Sequence edits in a minibinder against a Sphingomonas cupin protein

A tryptophan on one strand of the target, with a tyrosine beside it, formed the most distinctive feature of the binding site. The target was a cupin domain-containing protein from Sphingomonas, possibly a single domain of it, and the design was a helical minibinder of 70 residues. All structures and outcomes described here were computed, and none was measured in an assay.

Target sequence: MRIFGLMAACALATSASAQTDPTAFAKSAEVKAMVASMAHDIKPTEEMLYRPLLAQAPYTVAIEYWVKPKQAASHLKEAEFVTVLEGSGTLVSGGTLKNAHHWYDETDGGEIVGGTTRALKPGDTFFVPEGTPHWFGIDGGKLVMLTMHVPRPAH

Starting binder sequence: MVKMSQLTSAEREELKMKVRYRARKLREELAELRSSGDNPEEIERKEKLLEKLKKMLENQNYAAYLDVEE

Predicted complex (target, then binder):
């Protein structure tokens, strides 16, 4: 498929400036272009697309482009930082997941009981701690979020 | 075949998320198949694929997803 073909090479090459500025950076125009590309690429069968924007392991800042809700979920091994870029929606978070299923490091499905409902609009920013139930509703055709999944710190 | 060492951080993360997405869809499909009581061969096939995806996540070997039949 297409991911293979661009030779994301394991090159040993270094540049003269490779160590002077390790900052990952994206211009606003690049962010907008990625969102437009995701709008073009999302298929009718998909609820959302995830696309990395800035990746410096173990950290990845990504764009999530949502057009339909997925099941509620909680993630035992990571938190999630989010700011809304475009569109509108609903966040239901907290409480407990009832009748959910556990698989590997995910708990999903069922329903959130005792959660808090919040409307989401561009500029809204939130942080979902590890193990916190959450669900996104989509209220105007799309909800586009800039996200970072934050790995659980070693204690 | 493509190896993890040939992938950028962005490519690795994208594949990881594709594995998680496919696994979620498989879990939803399995739940539906089990509730209908239909087709034990299809249930077994999907369970085997789901276990393969789990091992990719456990072993952080997301490049293996490129070899998964759609």
């Amino acid at each position: 498929m297409r991911i293979f073909g661009l030779m994301a090479a394991c090159a040993l090459a270094t540049s003269a400036s490779a160590q002077t500025d390790p900052t990952a950076f994206a211009k606003s125009a690049e962010v907008k272009a990625m969102v437009a590309s995701m709008a073009h690429d999302i298929k009718p069968t998909e609820e959302m697309l995830y696309r990395p924007l800035l990746a410096q392991a173990p950290y990845t800042v990504a764009i999530e482009y949502w057009v339909k809700p997925k099941q509620a979920a909680s993630h035992l091994k990571e938190a999630e930082f989010v700011t809304v870029l475009e569109g509108s929606g609903t966040l239901v978070s907290g409480g407990t997941l009832k009748n959910a299923h556990h698989w590997y490091d995910e708990t999903d499905g069922g329903e959130i009981v005792g959660g808090t409902t919040r409307a989401l609009k561009p500029g809204d920013t939130f942080f979902v701690p590890e193990g916190t139930p959450h669900w996104f509703g989509i209220d105007g055709g799309k909800l586009v979020m800039l996200t970072m999944h934050v790995p659980r710190p070693a204690h | 075949m493509v190896k993890m060492s040939q992938l950028t951080s962005a490519e690795r993360e994208e594949l990881k998320m594709k594995v998680r997405y496919r696994a979620r869809k498989l879990r939803e499909e399995l739940a539906e198949l089990r509730s209908s009581g239909d087709n034990p061969e299809e249930i077994e096939r999907k369970e085997k694929l789901l276990e393969k995806l789990k091992k990719m996540l456990e072993n952080q070997n997301y490049a293996a997803y490129l070899d998964v039949e759609e």

In the starting model, the target's Trp103 and Tyr104 met the binder's second helix, while Ala23 and Arg27 of its first helix also lay against Trp103. That first helix ran from the target's Ala55, Pro52 and Tyr50 to a charged region containing Glu47, Lys70, Glu106 and Asp108. All edits were made in the binder. Each mutant was built from and compared with the parent, meaning the best design up to that point.

Mutant 1. Changing lysine 16 to arginine, in the first helix, was predicted to improve binding. The lysine had made no steady contact, whereas the arginine formed a salt bridge with the target's Glu78. Its longer reach and broad guanidinium group probably made the carboxylate easier to engage. The binder also gained hydrogen bonds from Ser9 to the backbone of the target's Ala57 and from Arg20 to the target's His75, and its Tyr21 settled against the target's Met48. This mutant became the parent.

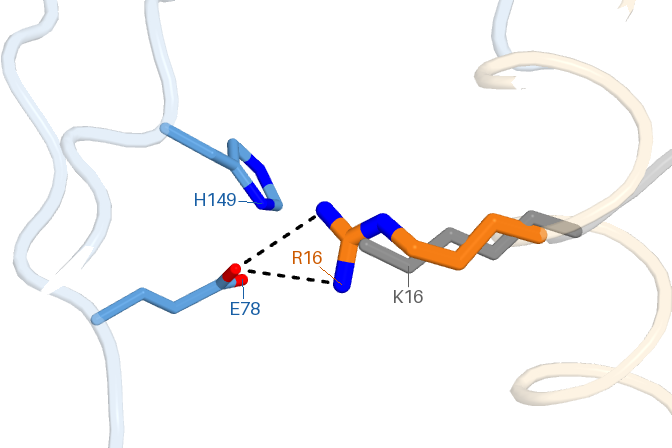
Lysine 16 to arginine with the target's Glu78 and His149, showing the old side chain in gray, the new one in orange and target residues in blue. Dashes in these pictures mark polar contacts in a single prediction; the discussion ignores those that don't recur across predictions.

Mutant 2. With lysine 54 to tryptophan and leucine 57 to methionine, the design ranked far worse. Both original residues, in the second helix, had rested against the target's Trp103 and Tyr104. The tryptophan still did, but the methionine lost steady contact, and the first helix lost its packing with the target's His149 and Met48. A bulky ring may have shifted the binder, although the two edits could not be separated. Neither was kept.

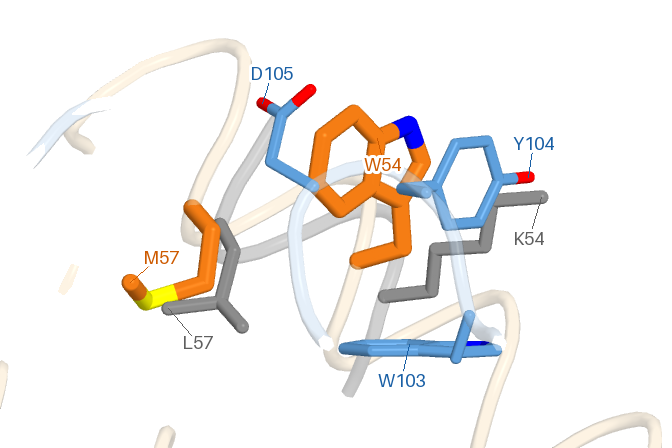
Lysine 54 to tryptophan and leucine 57 to methionine, with the target's Trp103, Tyr104 and Asp105.

Mutant 3. The pairing of glutamate 28 to tyrosine with leucine 50 to glycine underperformed in silico and was dropped. In the first helix, the tyrosine stayed against the target's Gln71 and removed a like-charge approach to the target's Glu47. In the second, the glycine gave up the leucine's contact with the target's Trp103. The binder's Arg24 gained salt bridges to the target's Glu106 and Asp108, while Ser9 and Tyr21 lost hydrogen bonds. Since glycine offers no side chain and tends to destabilize helices, it was a plausible source of the decline.

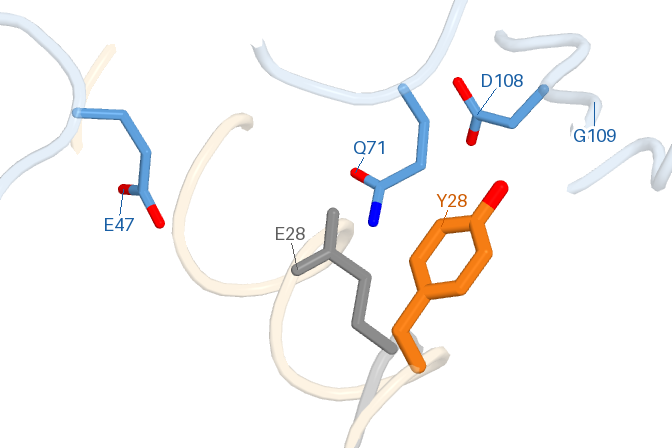
Glutamate 28 to tyrosine, with the target's Glu47, Gln71 and Asp108.

Mutant 4. Three edits, glutamate 14 to aspartate, lysine 18 to histidine and lysine 54 to leucine, were together predicted to impair binding severely. In the parent, Glu14 had touched the target's Pro52, Lys54 had lain along the target's aromatic pair, and Lys18 had had no steady partner. The mutant could not be placed on the target with confidence, so its contacts offered no explanation. The parent was retained.

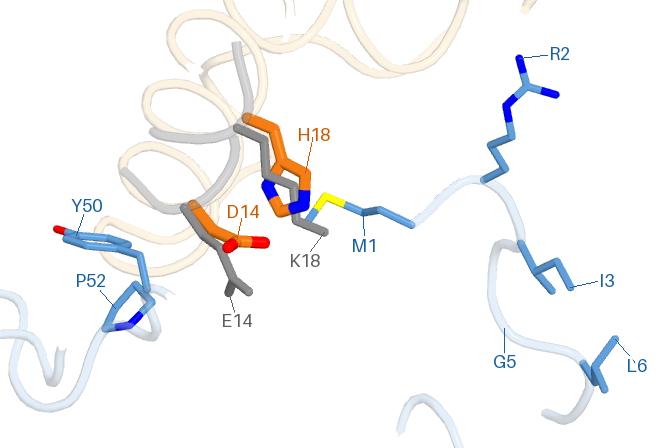
Glutamate 14 to aspartate and lysine 18 to histidine, with the target's Ile3, Leu6, Tyr50 and Pro52.

Mutant 5. Lysine 54 to arginine, made alone, ranked level with the parent. The arginine covered the target's Trp103 and Tyr104 as the lysine had, and the binder's Glu58 gained a backbone hydrogen bond with Tyr104. Both side chains are long, flexible cations that can lie along an aromatic ring, which probably made them interchangeable. The edit was not adopted here.

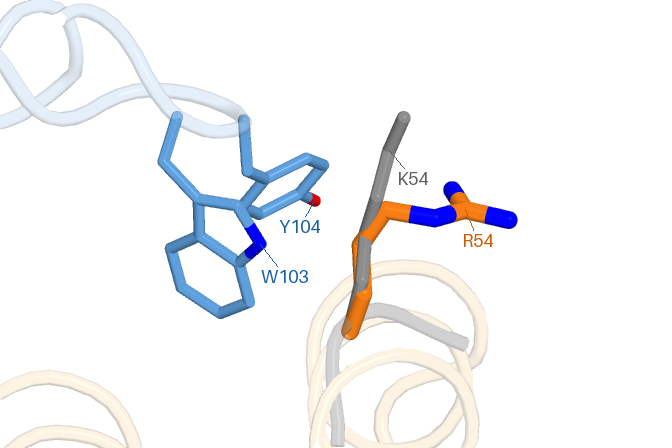
Lysine 54 to arginine, with the target's Trp103 and Tyr104.

Mutant 6. The single edit lysine 18 to alanine ranked far worse and was discarded. This first-helix lysine had no steady contact with the target, yet without it the model found no reliable binding position. The contacts did not explain this. The result did suggest that the position 18 edit might have contributed to the decline of mutant 4.

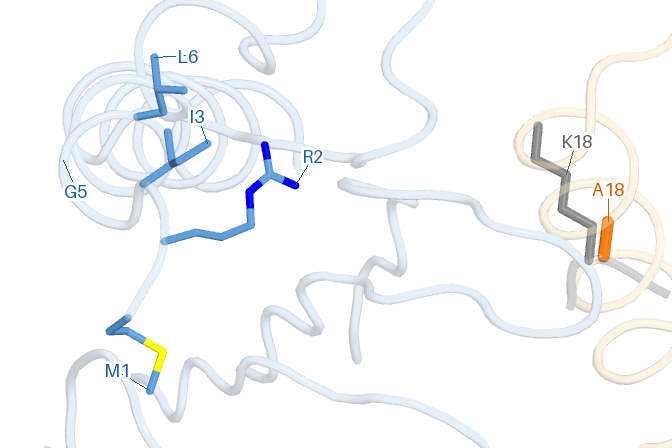
Lysine 18 to alanine, with the target's Met1, Arg2, Ile3, Gly5 and Leu6.

Mutant 7. Combining tyrosine 21 to methionine, glutamate 28 to glutamine and lysine 54 to arginine left predicted binding about the same. Met21 preserved the packing with the target's Met48 but, lacking a hydroxyl, lost the hydrogen bond to the target's Glu47. Gln28 shed the like-charge approach to Glu47 and hydrogen-bonded to the target's Gln71, while Arg54 stayed on the aromatic pair. Gains and losses may have cancelled, or all may have been small. The parent stood.

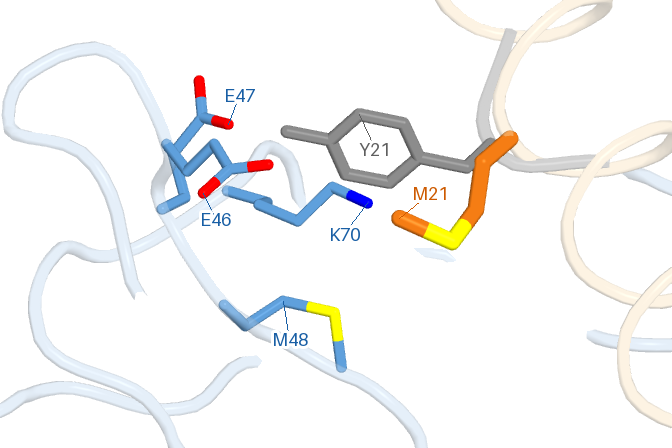
Tyrosine 21 to methionine, with the target's Glu46, Glu47, Met48 and Lys70.

Mutant 8. A design carrying glutamate 14 to glycine, leucine 50 to glycine and leucine 57 to methionine ranked worse and was set aside. The glycines only grazed the target, Gly14 near Tyr50 and Pro52 and Gly50 near Trp103, where the original side chains had packed against Pro52 and Trp103 respectively. Met57 held the leucine's contacts with the target's Trp103 and Tyr104, unlike in mutant 2. The binder's Ser9, Arg20 and Tyr21 lost hydrogen bonds, although Arg24 gained a salt bridge. Thinner packing and less stable helices were likely causes, but no edit was isolated.

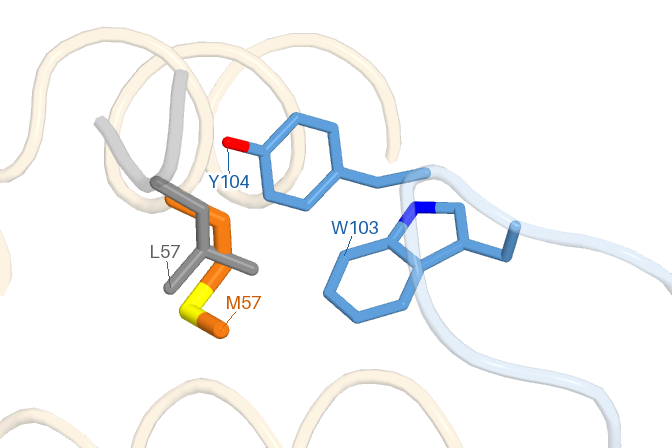
Leucine 57 to methionine, with the target's Trp103 and Tyr104.

Mutant 9. Alanine 10 to valine together with arginine 24 to leucine, both in the first helix, underperformed by a wide margin in silico. The valine remained against the target's Pro52. The leucine gave up the arginine's salt bridge to the target's Glu47 and its contact with the target's Lys70, touching Trp103 instead. The salt bridge between the binder's Arg16 and the target's Glu78 also disappeared. Either a branched residue against the proline or a hydrophobic one among charges could have displaced the helix. Both edits were dropped.

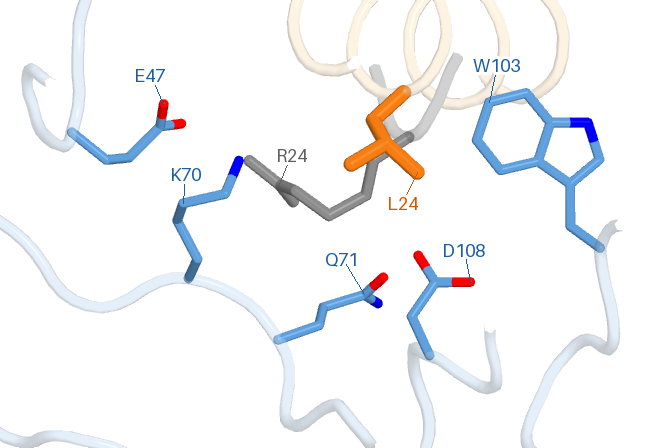
Arginine 24 to leucine, with the target's Glu47, Lys70, Trp103 and Asp108.

Mutant 10. Serine 9 to glutamine and glutamate 28 to glutamine jointly outperformed the parent in silico. Near the start of the first helix, the serine had touched the target's Ala55 and bonded to the backbone of Ala57. The longer glutamine lay across the target's Ala55, Ala57 and Pro58, and hydrogen-bonded to Thr60 and the Pro58 backbone. Gln28 again traded a likely repulsion from the target's Glu47 for a hydrogen bond to Gln71, while the binder's Glu13 lost its bond to the target's Tyr50. Because Gln28 had brought no net gain in mutant 7, Gln9 seemed the likelier contributor, though it was not added alone. Both edits passed into the new parent.

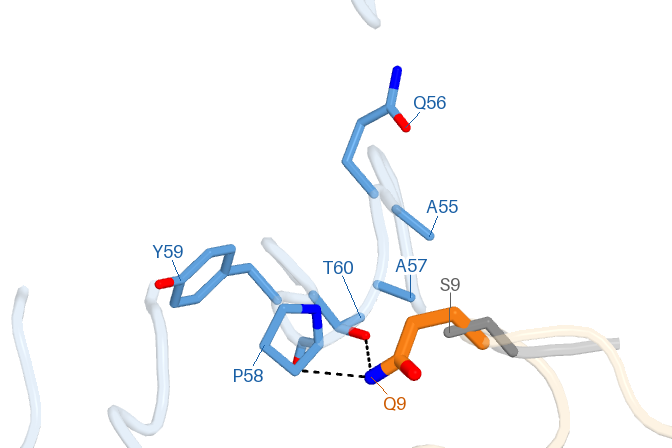
Serine 9 to glutamine, with the target's Ala55, Ala57, Pro58 and Thr60.

Mutant 11. Glutamine 60 to lysine plus glutamate 70 to glutamine made no appreciable difference to the ranking. Both positions lay in binder loops and had no steady target contact before or after, so their charge appeared to matter little. Neither edit was carried forward.

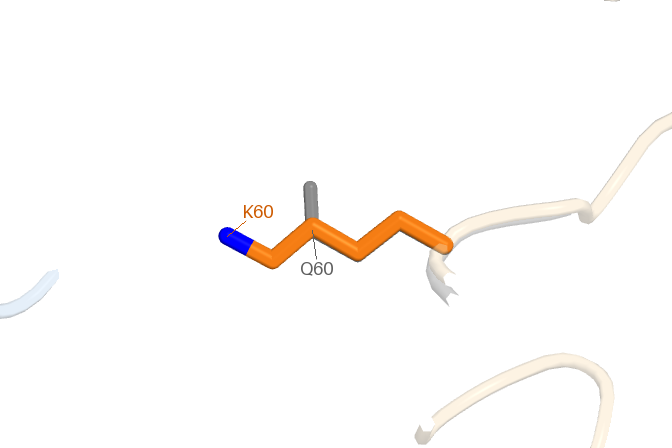
Glutamine 60 to lysine, with no target residue near enough to be drawn.

Mutant 12. On its own, glutamine 9 to lysine was predicted to impair binding greatly. The lysine only brushed the target's Ala55 and Ala57 and made neither of the glutamine's hydrogen bonds, to Thr60 and the Pro58 backbone. Farther along the helix, Arg16 lost its salt bridge to the target's Glu78 and Arg20 its bond to the target's His75. An amide can both donate and accept hydrogen bonds, and it apparently suited this uncharged patch better than a cation that can only donate. The glutamine stayed.

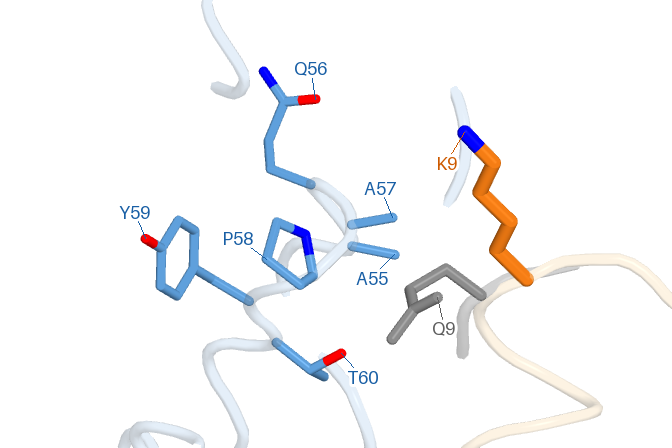
Glutamine 9 to lysine, with the target's Ala55, Ala57, Pro58 and Thr60.

Mutant 13. Tyrosine 21 to methionine, now without other edits, ranked about even with the parent. Either side chain rested against the target's Met48, although the binder's Lys25 lost its salt bridge to the target's Glu47. As in mutant 7, nonpolar bulk seemed to be the main need at this position. The tyrosine was retained.

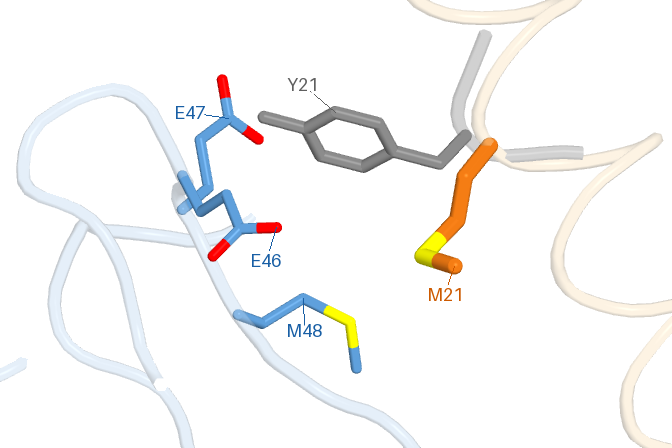
Tyrosine 21 to methionine, with the target's Glu46, Glu47 and Met48.

Mutant 14. The set of threonine 8 to asparagine, arginine 24 to serine and lysine 54 to arginine ranked better. Position 8, in a loop, made no steady contact in either form, and Arg54 kept to the target's Trp103 and Tyr104. In this parent, Arg24 had formed a salt bridge with the target's Asp108 but had also pressed against the like-charged Lys70. The serine made only marginal contact there, and the binder's Tyr21 gained packing with Lys70. A small polar residue may have relieved crowding and repulsion without adding a hydrophobic group, as the leucine of mutant 9 had, but its effect was not isolated. The mutant became the parent with all three edits.

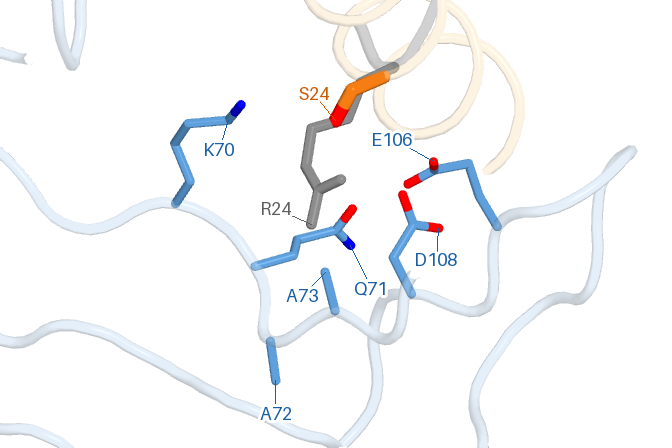
Arginine 24 to serine, with the target's Lys70, Gln71, Glu106 and Asp108.

Mutant 15. When lysine 18 to alanine was combined with leucine 53 to phenylalanine, the design ranked far worse and was not kept. Position 18 had no steady contact either way, and in the second helix the phenylalanine lost the leucine's faint touch with the target's Trp103. The binder's Gln9 came away from the target's Pro58, and Ala10 from the target's Pro52. The result echoed mutant 6, though the contacts again did not reveal why Lys18 should matter.

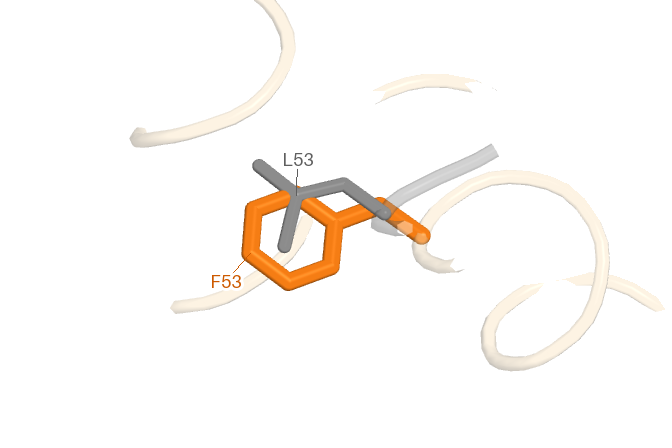
Leucine 53 to phenylalanine, with no target residue close enough to be shown.

Mutant 16. Glutamine 9 to glutamate, glutamate 13 to phenylalanine and glutamate 14 to glutamine were collectively predicted to impair binding. Glu9 kept the hydrogen bond to the target's Thr60 but lost contact with Tyr59 and the bond to the Pro58 backbone, plausibly because a carboxylate cannot donate to a carbonyl. Phe13 spread beyond the target's Tyr50 and Thr60 onto Pro52 and Ala62, and Gln14 stayed against Pro52. The binder's Met17 left the target's His149. The wider aromatic contact thus brought no net benefit in this combination, and the parent was unchanged.

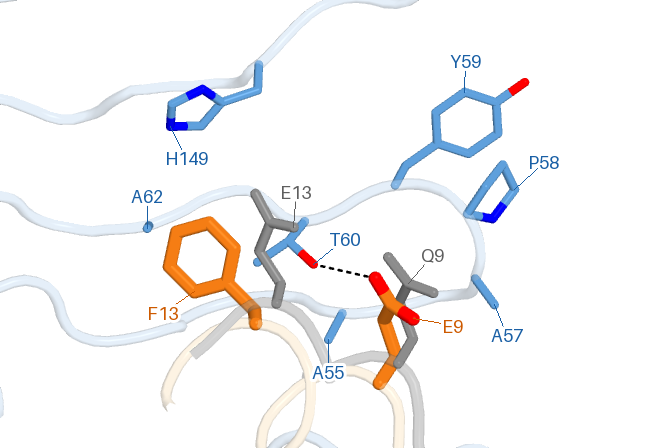
Glutamine 9 to glutamate and glutamate 13 to phenylalanine, with the target's Pro58, Tyr59, Thr60 and Ala62.

The best design overall was mutant 14, which ranked far better than the start and had a confidently predicted interface. It carried threonine 8 to asparagine, serine 9 to glutamine, lysine 16 to arginine, arginine 24 to serine, glutamate 28 to glutamine and lysine 54 to arginine.

Final binder sequence: MVKMSQLNQAEREELRMKVRYRASKLRQELAELRSSGDNPEEIERKEKLLEKLRKMLENQNYAAYLDVEE

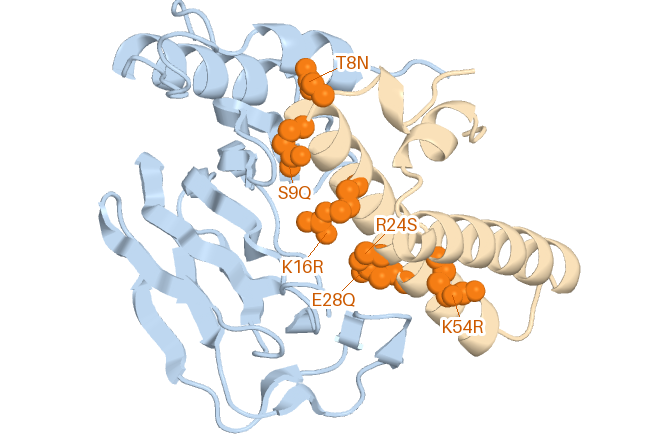
The whole final complex, with the target in pale blue, the binder in pale orange and the side chains that differ from the start as orange spheres.

For this target, the predictions favored a first helix held by polar contacts. The clearest preferences were glutamine at binder position 9, bonding to the target's Thr60 and Pro58 backbone, and arginine at 16, pairing with the target's Glu78. The binder's Arg20 and Arg27 supplied further positive charge for the target's Glu78, Glu106 and Asp108. Position 21 accepted tyrosine or methionine against the target's Met48. With less certainty, the predictions favored a small polar residue at 24, beside the target's Lys70, and a neutral amide at 28, near the target's Glu47 and Gln71. Over the target's Trp103 and Tyr104, they favored leucines at binder positions 50 and 57 and either lysine or arginine at 54.

The predictions argued against a charged residue at binder position 9, most clearly lysine, and against replacing the binder's Lys18 despite its lack of steady contacts. Glycine in the contacting helices, tryptophan or leucine at 54, and valine at 10 with leucine at 24 were also disfavored, although each was seen only in combined edits.